# Design review: a nanobody against YdaF

The target is ribosomal N-acetyltransferase YdaF: MKKVSQHIYVRTLTENDAESLLTLELENRSYFQEFTPLVKDDFFTLPRQIERIQRSRQRIAQDESYMHGIFLNETGALIGTISLSSVERGPIEGAWLGYVLDQRQGGNGYMTEAIRLIIDFAFFELNLHRIEAGVKPSNKGSIRVLEKTGFENEGLNRKKVKINGVWEDHYLFAIIHPDES

The starting nanobody, numbered sequentially along its chain: EVQVVESGGGLVQPGGSLRLSCAASGFTEPFSLYLVAWYRQAPGNQHERVAIISTSDTTKYRDSVKGRFTISRDNAKNTGYLQMNSLKSEDTAVYYCATFLFGGKINDEDGYYWGQGTQVTVSS

A model of the two together, with the target as the first chain:
């Protein structure tokens, strides 16, 4: 899958992207750690990133999750990842949105473009009904991006995610398929 | 100021064809990022969606028009289209183009920018 916007495109990662993915993770290790669960130290190795990509492709084939790289149109550089995870079918038809962006690429609207591409994909190609995202209240940038793309705050989930050894409250944001709103 | 203007309506015999156009202007984001939908309203009825095309060109149709109507878009011209074939008297309505940007705030509750409509009348 590849989807193109004004300044970025998103596509499925292949093993050829493993070095770029490792570089993204290494260069942003401290920055991403502020807002995401802790990962093991061996995560920051090339074999682990190859395995991550291989597992991601298996999960796509099983309709379990969909991980994409975010790339600059101008350079082809990998600048982030965006994913739909924990896909549930039947009476739910939902998934969780997760994303990270290279710290140096912030403030350019790239994540807004990427989220719009992914929710269009989720609703019209995957036929999902509802997409959810959890955000630390202190993550004002992520809150703004979710609001700009049409997500609504549905409340506070107390102590939901452990980040840097601390259980953090998270806002629950959700967006509903435009046909059912 | 965002504007959506429909054209191409008219009077046509049953079994005939019309092509509606939806010209968009004044958008702050590229037109390619908007969903485009066609709605219709017969007198005394609520609006009903007949077709939608997503930003990735995925199309969906109301069952009553499936196989007869085709939605399309030309992003270079900021224009959406509805090709209507094998028209029936029950297709008589005012047809509205609507555009939608995820997270785009507009004046009405459903988040769509609407045109003023174009009349389609199917009559012998």
């Amino acid at each position: 899958m590849k989807k193109v916007s004004q300044h970025i495109y998103v596509r499925t990662l292949t093993e050829n992207d493993a070095e770029s993915l490792l570089t993204l993770e290494l260069e942003n290790r401290s920055y991403f750690q502020e807002f995401t669960p802790l990962v093991k130290d061996d995560f920051f190795t090339l074999p682990r990133q190859i395995e991550r990509i291989q597992r991601s492709r298996q999960r796509i084939a099983q309709d379990e999750s969909y991980m994409h790289g975010i790339f600059l149109n101008e350079t082809g550089a990998l600048i982030g990842t965006i994913s739909l995870s924990s896909v549930e079918r039947g009476p739910i038809e939902g998934a969780w949105l997760g994303y990270v962006l290279d710290q140096r690429q912030g403030g350019n609207g790239y994540m807004t473009e990427a989220i719009r591409l992914i929710i269009d994909f989720a609703f019209f190609e995957l036929n999902l009904h509802r997409i959810e995202a959890g955000v630390k209240p202190s993550n004002k940038g992520s809150i703004r991006v979710l609001e700009k793309t049409g997500f609504e705050n549905e409340g506070l989930n107390r102590k939901k995610v452990k980040i840097n050894g601390v259980w953090e409250d998270h806002y629950l944001f959700a967006i509903i398929h435009p046909d059912e709103s | 100021e965002v504007q959506v203007v429909e054209s191409g309506g008219g009077l046509v015999q049953p079994g005939g064809s019309l092509r509606l156009s939806c010209a968009a202007s004044g958008f702050t984001e590229p037109f390619s990022l908007y969903l485009v939908a066609w709605y219709r309203q017969a007198p005394g009825n609520q609006h009903e969606r007949v077709a939608i095309i997503s930003t990735s060109d995925t199309t969906k149709y109301r069952d009553s028009v499936k196989g007869r109507f085709t939605i399309s878009r030309d992003n270079a011209k900021n224009t959406g289209y509805l090709q209507m074939n094998s028209l029936k008297s029950e297709d008589t309505a005012v047809y509205y183009c609507a555009t939608f940007l995820f997270g785009g705030k507009i004046n009405d509750e459903d988040g769509y920018y609407w045109g003023q409509g174009t009349q389609v009348t199917v009559s012998s």

All structures and binding outcomes here are computed predictions, with no measurements behind them.

## The binder loops at target Arg116 and Asp120

Once E29Q and L101W are made, the predicted interaction with the target is undermined. In the starting binder, Leu101 in CDR3 rests against target Arg116, which Glu29 in CDR1 only grazes. The mutant cannot be placed reliably. Tryptophan may be too bulky here, but neither replacement is tested alone.

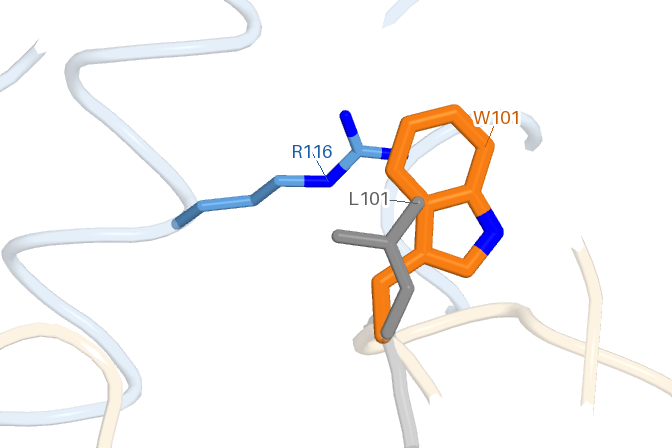
L101W beside target Arg116, with the old side chain gray, the new one orange and target residues blue. Each close-up shows one of several predicted models, with close polar atoms joined by dashes; only those that persist from model to model count as bonds in the text.

Note on S54D: predicted binding goes down. Binder Ser54 in CDR2 hydrogen-bonds to target Asp120 and lies against target Phe124. The mutant has no dependable pose, plausibly because the new carboxylate repels Asp120 and is poorly solvated beside the aromatic ring.

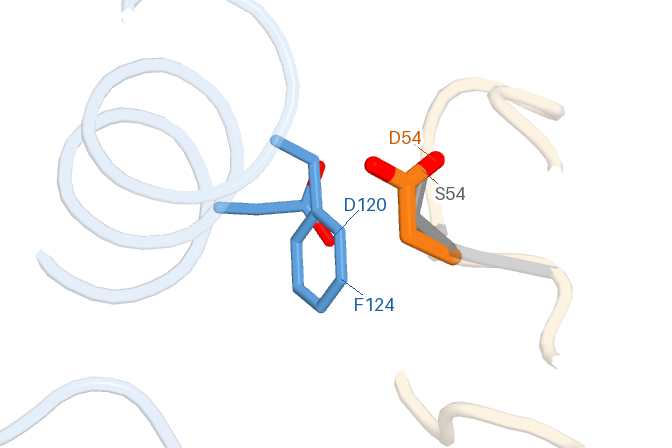
S54D laid onto the earlier pose, with target Asp120 and Phe124.

F102Q with G103F probably impairs binding, according to the prediction. Binder Phe102 nestles among target Ile119, Asp120, Phe123 and Pro178, while binder Gly103 bonds backbone to backbone with target Thr149. No convincing complex emerges. Either losing the ring from this largely nonpolar site or crowding the close backbone approach could be responsible.

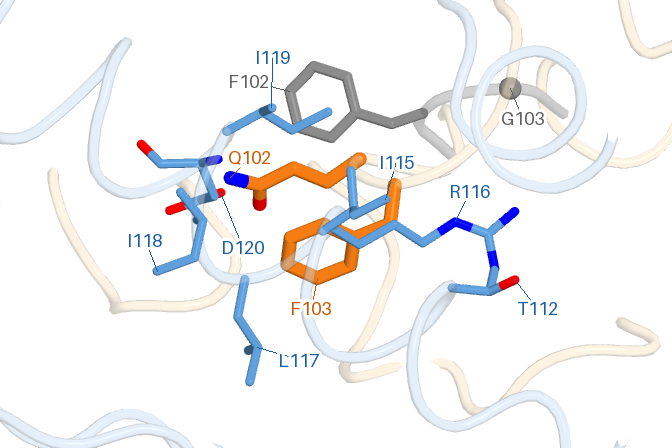
F102Q and G103F laid onto the earlier pose, near target Arg116, Ile119 and Asp120.

In the mutant carrying L101N and Y112F, predicted recognition is poorer than in the starting design, which remains the best so far. Binder Tyr112 only brushes target Pro178, and asparagine at 101 offers less nonpolar surface than leucine to target Arg116. With the mutant's placement uncertain, that explanation is tentative.

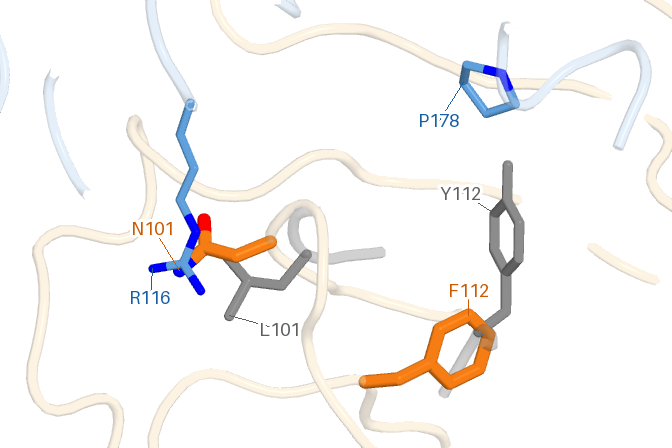
L101N and Y112F with target Arg116 and Pro178.

## CDR1 and the target's N-terminal segment

It seems from the prediction that the P30T mutant binds more strongly than the best design so far. Binder Pro30 skims target Gln6, and threonine makes no lasting contact. Elsewhere, binder Leu33 settles against target Ser5 and Gln6, and binder Arg49 bonds to the backbone of target Pro178, although binder Ser54 and Ser56 lose hydrogen bonds to target Asp120. Removing proline's constraint may let the loop rearrange. P30T is carried forward.

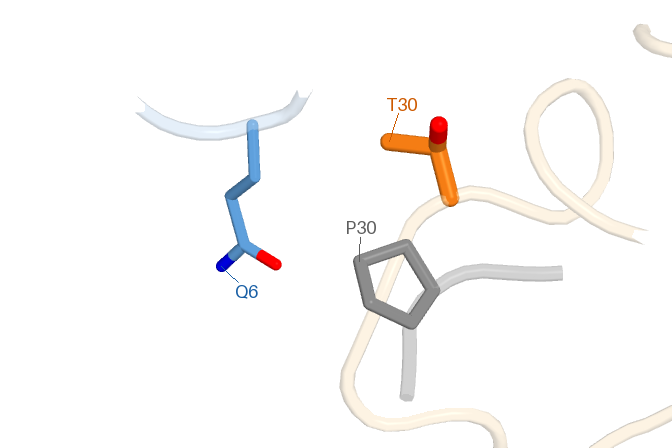
P30T with target Gln6.

Once L33T and L35N are made, the modelled interaction is severely undermined. Binder Leu33 covers target Ser5 and Gln6, and binder Leu35 meets target Phe124. The mutant finds no reliable pose, suggesting that a more polar side chain cannot supply the packing of one or both leucines.

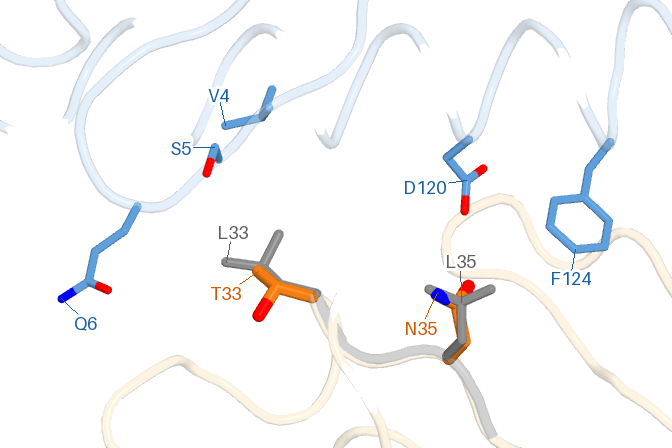
L33T and L35N laid onto the earlier pose, near target Ser5, Gln6 and Phe124.

## The target helix around Asp120 and Phe124

Note on T55L with S56Y: predicted binding goes down sharply. Binder Thr55 hydrogen-bonds to target Asp120 through both backbone and side chain, and binder Ser56 bonds to target Glu125. The mutant's contacts are unresolved. Lost polar bonds or added bulk could explain the drop, but this pair cannot show which replacement matters.

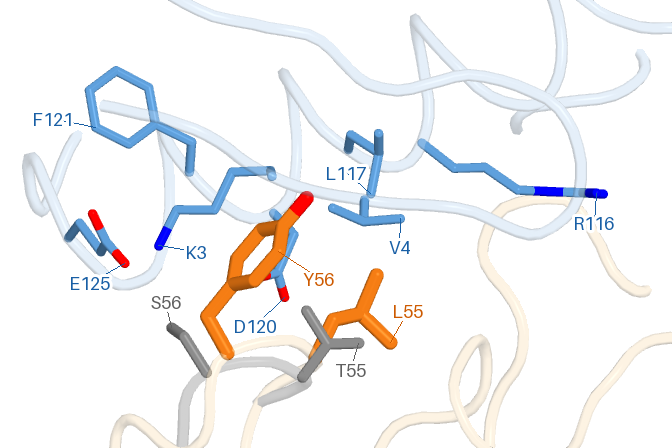
T55L and S56Y near target Lys3, Asp120 and Glu125.

T58H with F102Y probably improves binding, and by a large predicted margin. Binder His58 keeps threonine's contact with target Phe124 and also reaches target Glu125. Binder Tyr102 preserves the ring's packing and the backbone bond to target Arg116, while adding packing against that arginine and a hydrogen bond to target Asp120. A hydroxyl-bearing ring seems well suited to a nonpolar site with an acidic rim. Binder Arg49 and Ile52 also gain contact with target Asp179. Both replacements are kept, their contributions unseparated.

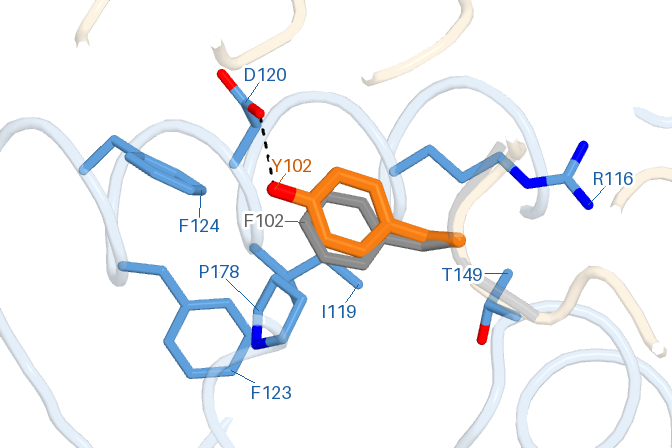
F102Y among target Arg116, Ile119, Asp120, Phe123 and Pro178.

In the mutant carrying H58L and L101K, predicted recognition is poorer than in the best design so far. Binder Leu58 still meets target Phe124 and Glu125 and adds Asp120, but binder Lys101 loses leucine's hold on target Arg116, perhaps through charge repulsion. The nanobody shifts, and its Arg49 gives up a salt bridge to target Asp179.

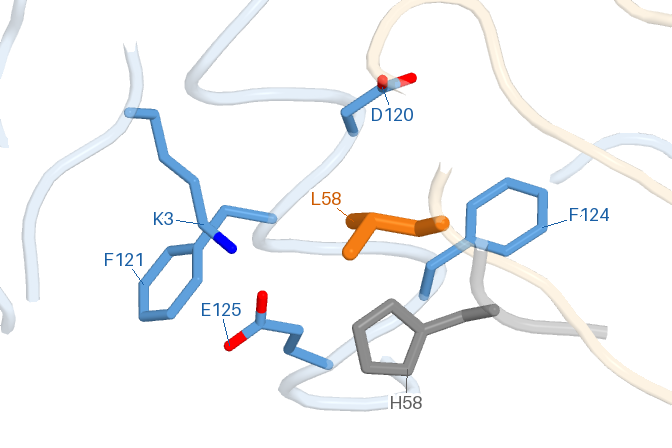
H58L near target Asp120, Phe124 and Glu125.

It seems that the L35H mutant, as modelled, binds far less strongly than the best design so far. Binder Leu35 presses against target Phe124, and with histidine there no trustworthy pose is found. This lone replacement suggests that a polar, rigid ring is a poor substitute for aliphatic packing here.

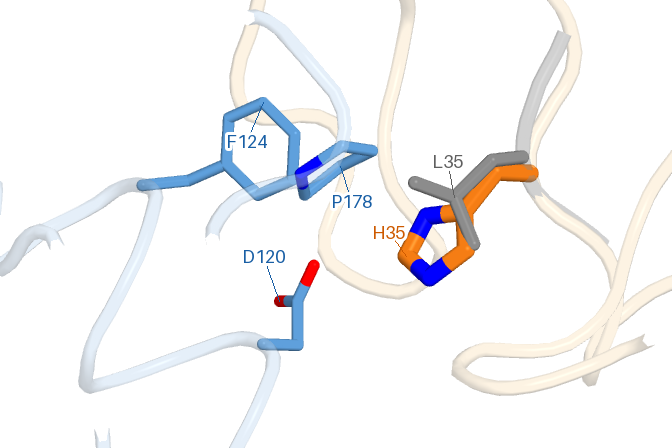
L35H with target Asp120, Phe124 and Pro178.

## CDR2 between the target's helix and C-terminal tail

Once T55K and K60H are made, the predicted interaction is greatly undermined. Binder Thr55 bonds to target Asp120, while binder Lys60 lies along target Phe124, His177 and Asp179 and forms a salt bridge with Glu180. The mutant cannot be positioned with confidence. Shorter, mostly neutral histidine may lack lysine's reach and charge, though T55K could also be responsible.

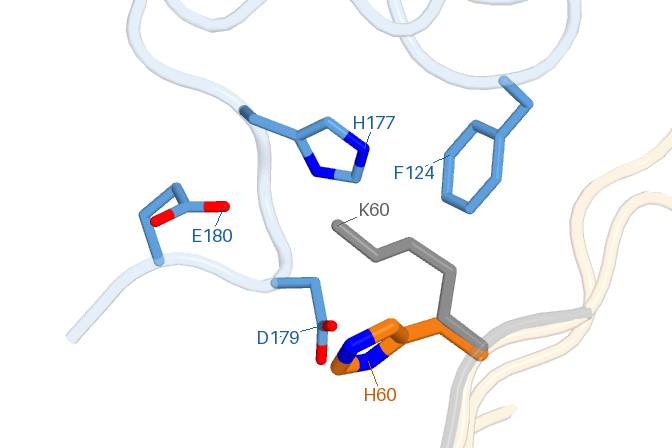
K60H laid onto the earlier pose, with target Phe124, His177, Asp179 and Glu180.

Note on E29L with H58L: computed binding goes down. Binder position 29 trades a glancing contact with target Gln6 for one with Arg116, and binder Leu58 retains histidine's partners, target Phe124 and Glu125. These local contacts explain little. As in the previous mutant containing H58L, however, binder Arg49 and Ile52 lose contacts with target Pro178, hinting that histidine helps seat the binder against the tail.

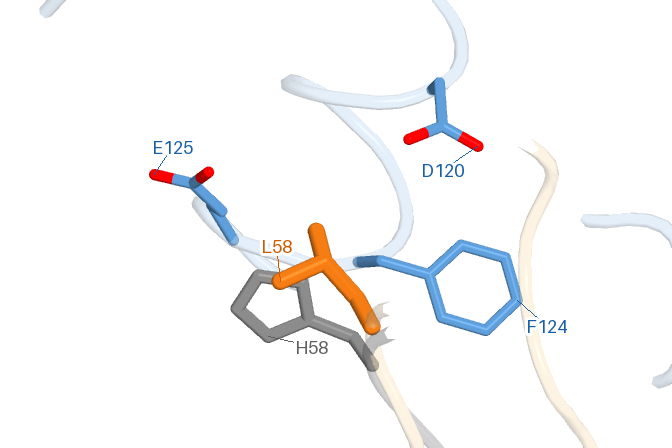
H58L with target Asp120, Phe124 and Glu125.

S54V with H58A probably impairs binding, and the predicted loss is large. Valine cannot reproduce binder Ser54's hydrogen bond to target Asp120, and alanine is probably too short to span target Phe124 and Glu125 as binder His58 does. No credible pose remains, and the two effects cannot be separated.

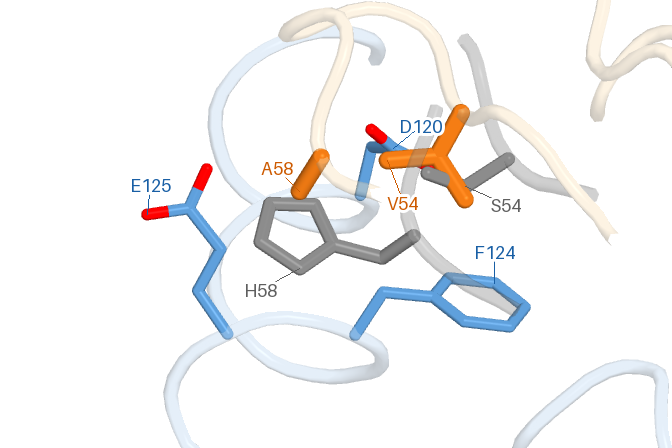
S54V and H58A with target Asp120, Phe124 and Glu125.

## The binder loops at target Pro178, Gln6 and Asp120

In the F100V mutant, predicted recognition is far poorer than in the best design so far. Binder Phe100 leans on target Pro178, a typically favorable pairing of an aromatic ring with proline. Valine leaves the pose uncertain, perhaps because it cannot reach the proline or support the shape of CDR3.

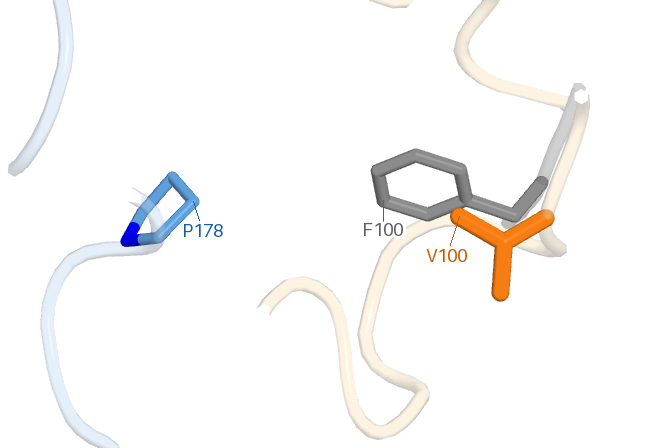
F100V with target Pro178.

It seems from the prediction that the mutant carrying E29Y and T55L binds more strongly than the best design so far. Binder Tyr29 rests against target Gln6, which glutamate only grazes, and binder Thr30 and Leu33 gain contacts there too. Binder Leu55 keeps the backbone bond to target Asp120 and exchanges threonine's side-chain bond for packing. Binder Ser54 and Ser56 lose their bonds to that aspartate, while Ser56 gains one to target Lys3. Both replacements are kept. The earlier loss with T55L may therefore reflect S56Y or the different background.

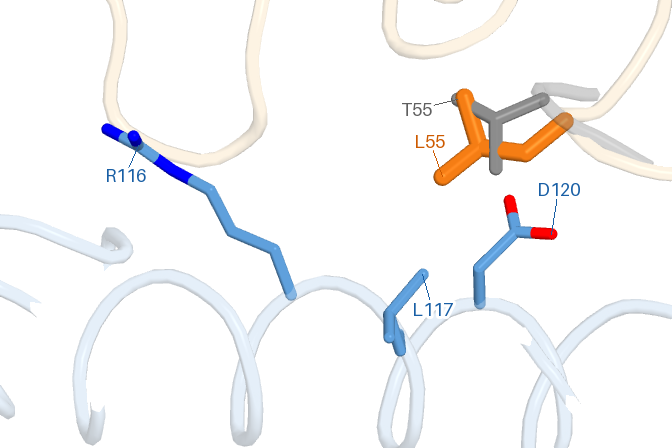
T55L with target Arg116, Leu117 and Asp120.

## The whole interface

The best design overall carries E29Y, P30T, T55L, T58H and F102Y, and is predicted to bind far better than the start, with a confidently modelled interface: EVQVVESGGGLVQPGGSLRLSCAASGFTYTFSLYLVAWYRQAPGNQHERVAIISLSDHTKYRDSVKGRFTISRDNAKNTGYLQMNSLKSEDTAVYYCATFLYGGKINDEDGYYWGQGTQVTVSS

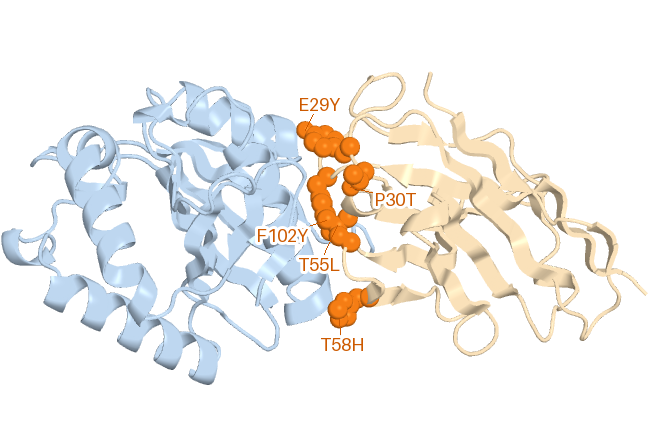
The final complex, with the target pale blue, the binder pale orange and side chains that differ from the start as orange spheres.

The predictions favor a binder that covers the target helix from Arg116 to Glu125. Target Phe124 is surrounded by binder Leu35, Ile52, Ser54, His58 and Lys60, with single replacements supporting an aliphatic side chain at 35 and a small neutral one at 54. In CDR3, the favored combination is aromatic rings at 100 and 102, leucine at 101 and glycine at 103, with tyrosine at 102 also bonding to target Asp120.

On the flanks, the predictions favor long basic side chains at binder positions 49 and 60 facing the acidic tail, and binder Tyr29, Thr30 and Leu33 around target Gln6. Binder position 55 accepts threonine or leucine, both retaining the backbone bond to target Asp120.

The clearest things to avoid in the binder are histidine at 35, aspartate at 54 and valine at 100. Tyrosine at 56 and replacements of His58, Lys60 or Leu101 also look unfavorable, though that evidence comes only from paired replacements.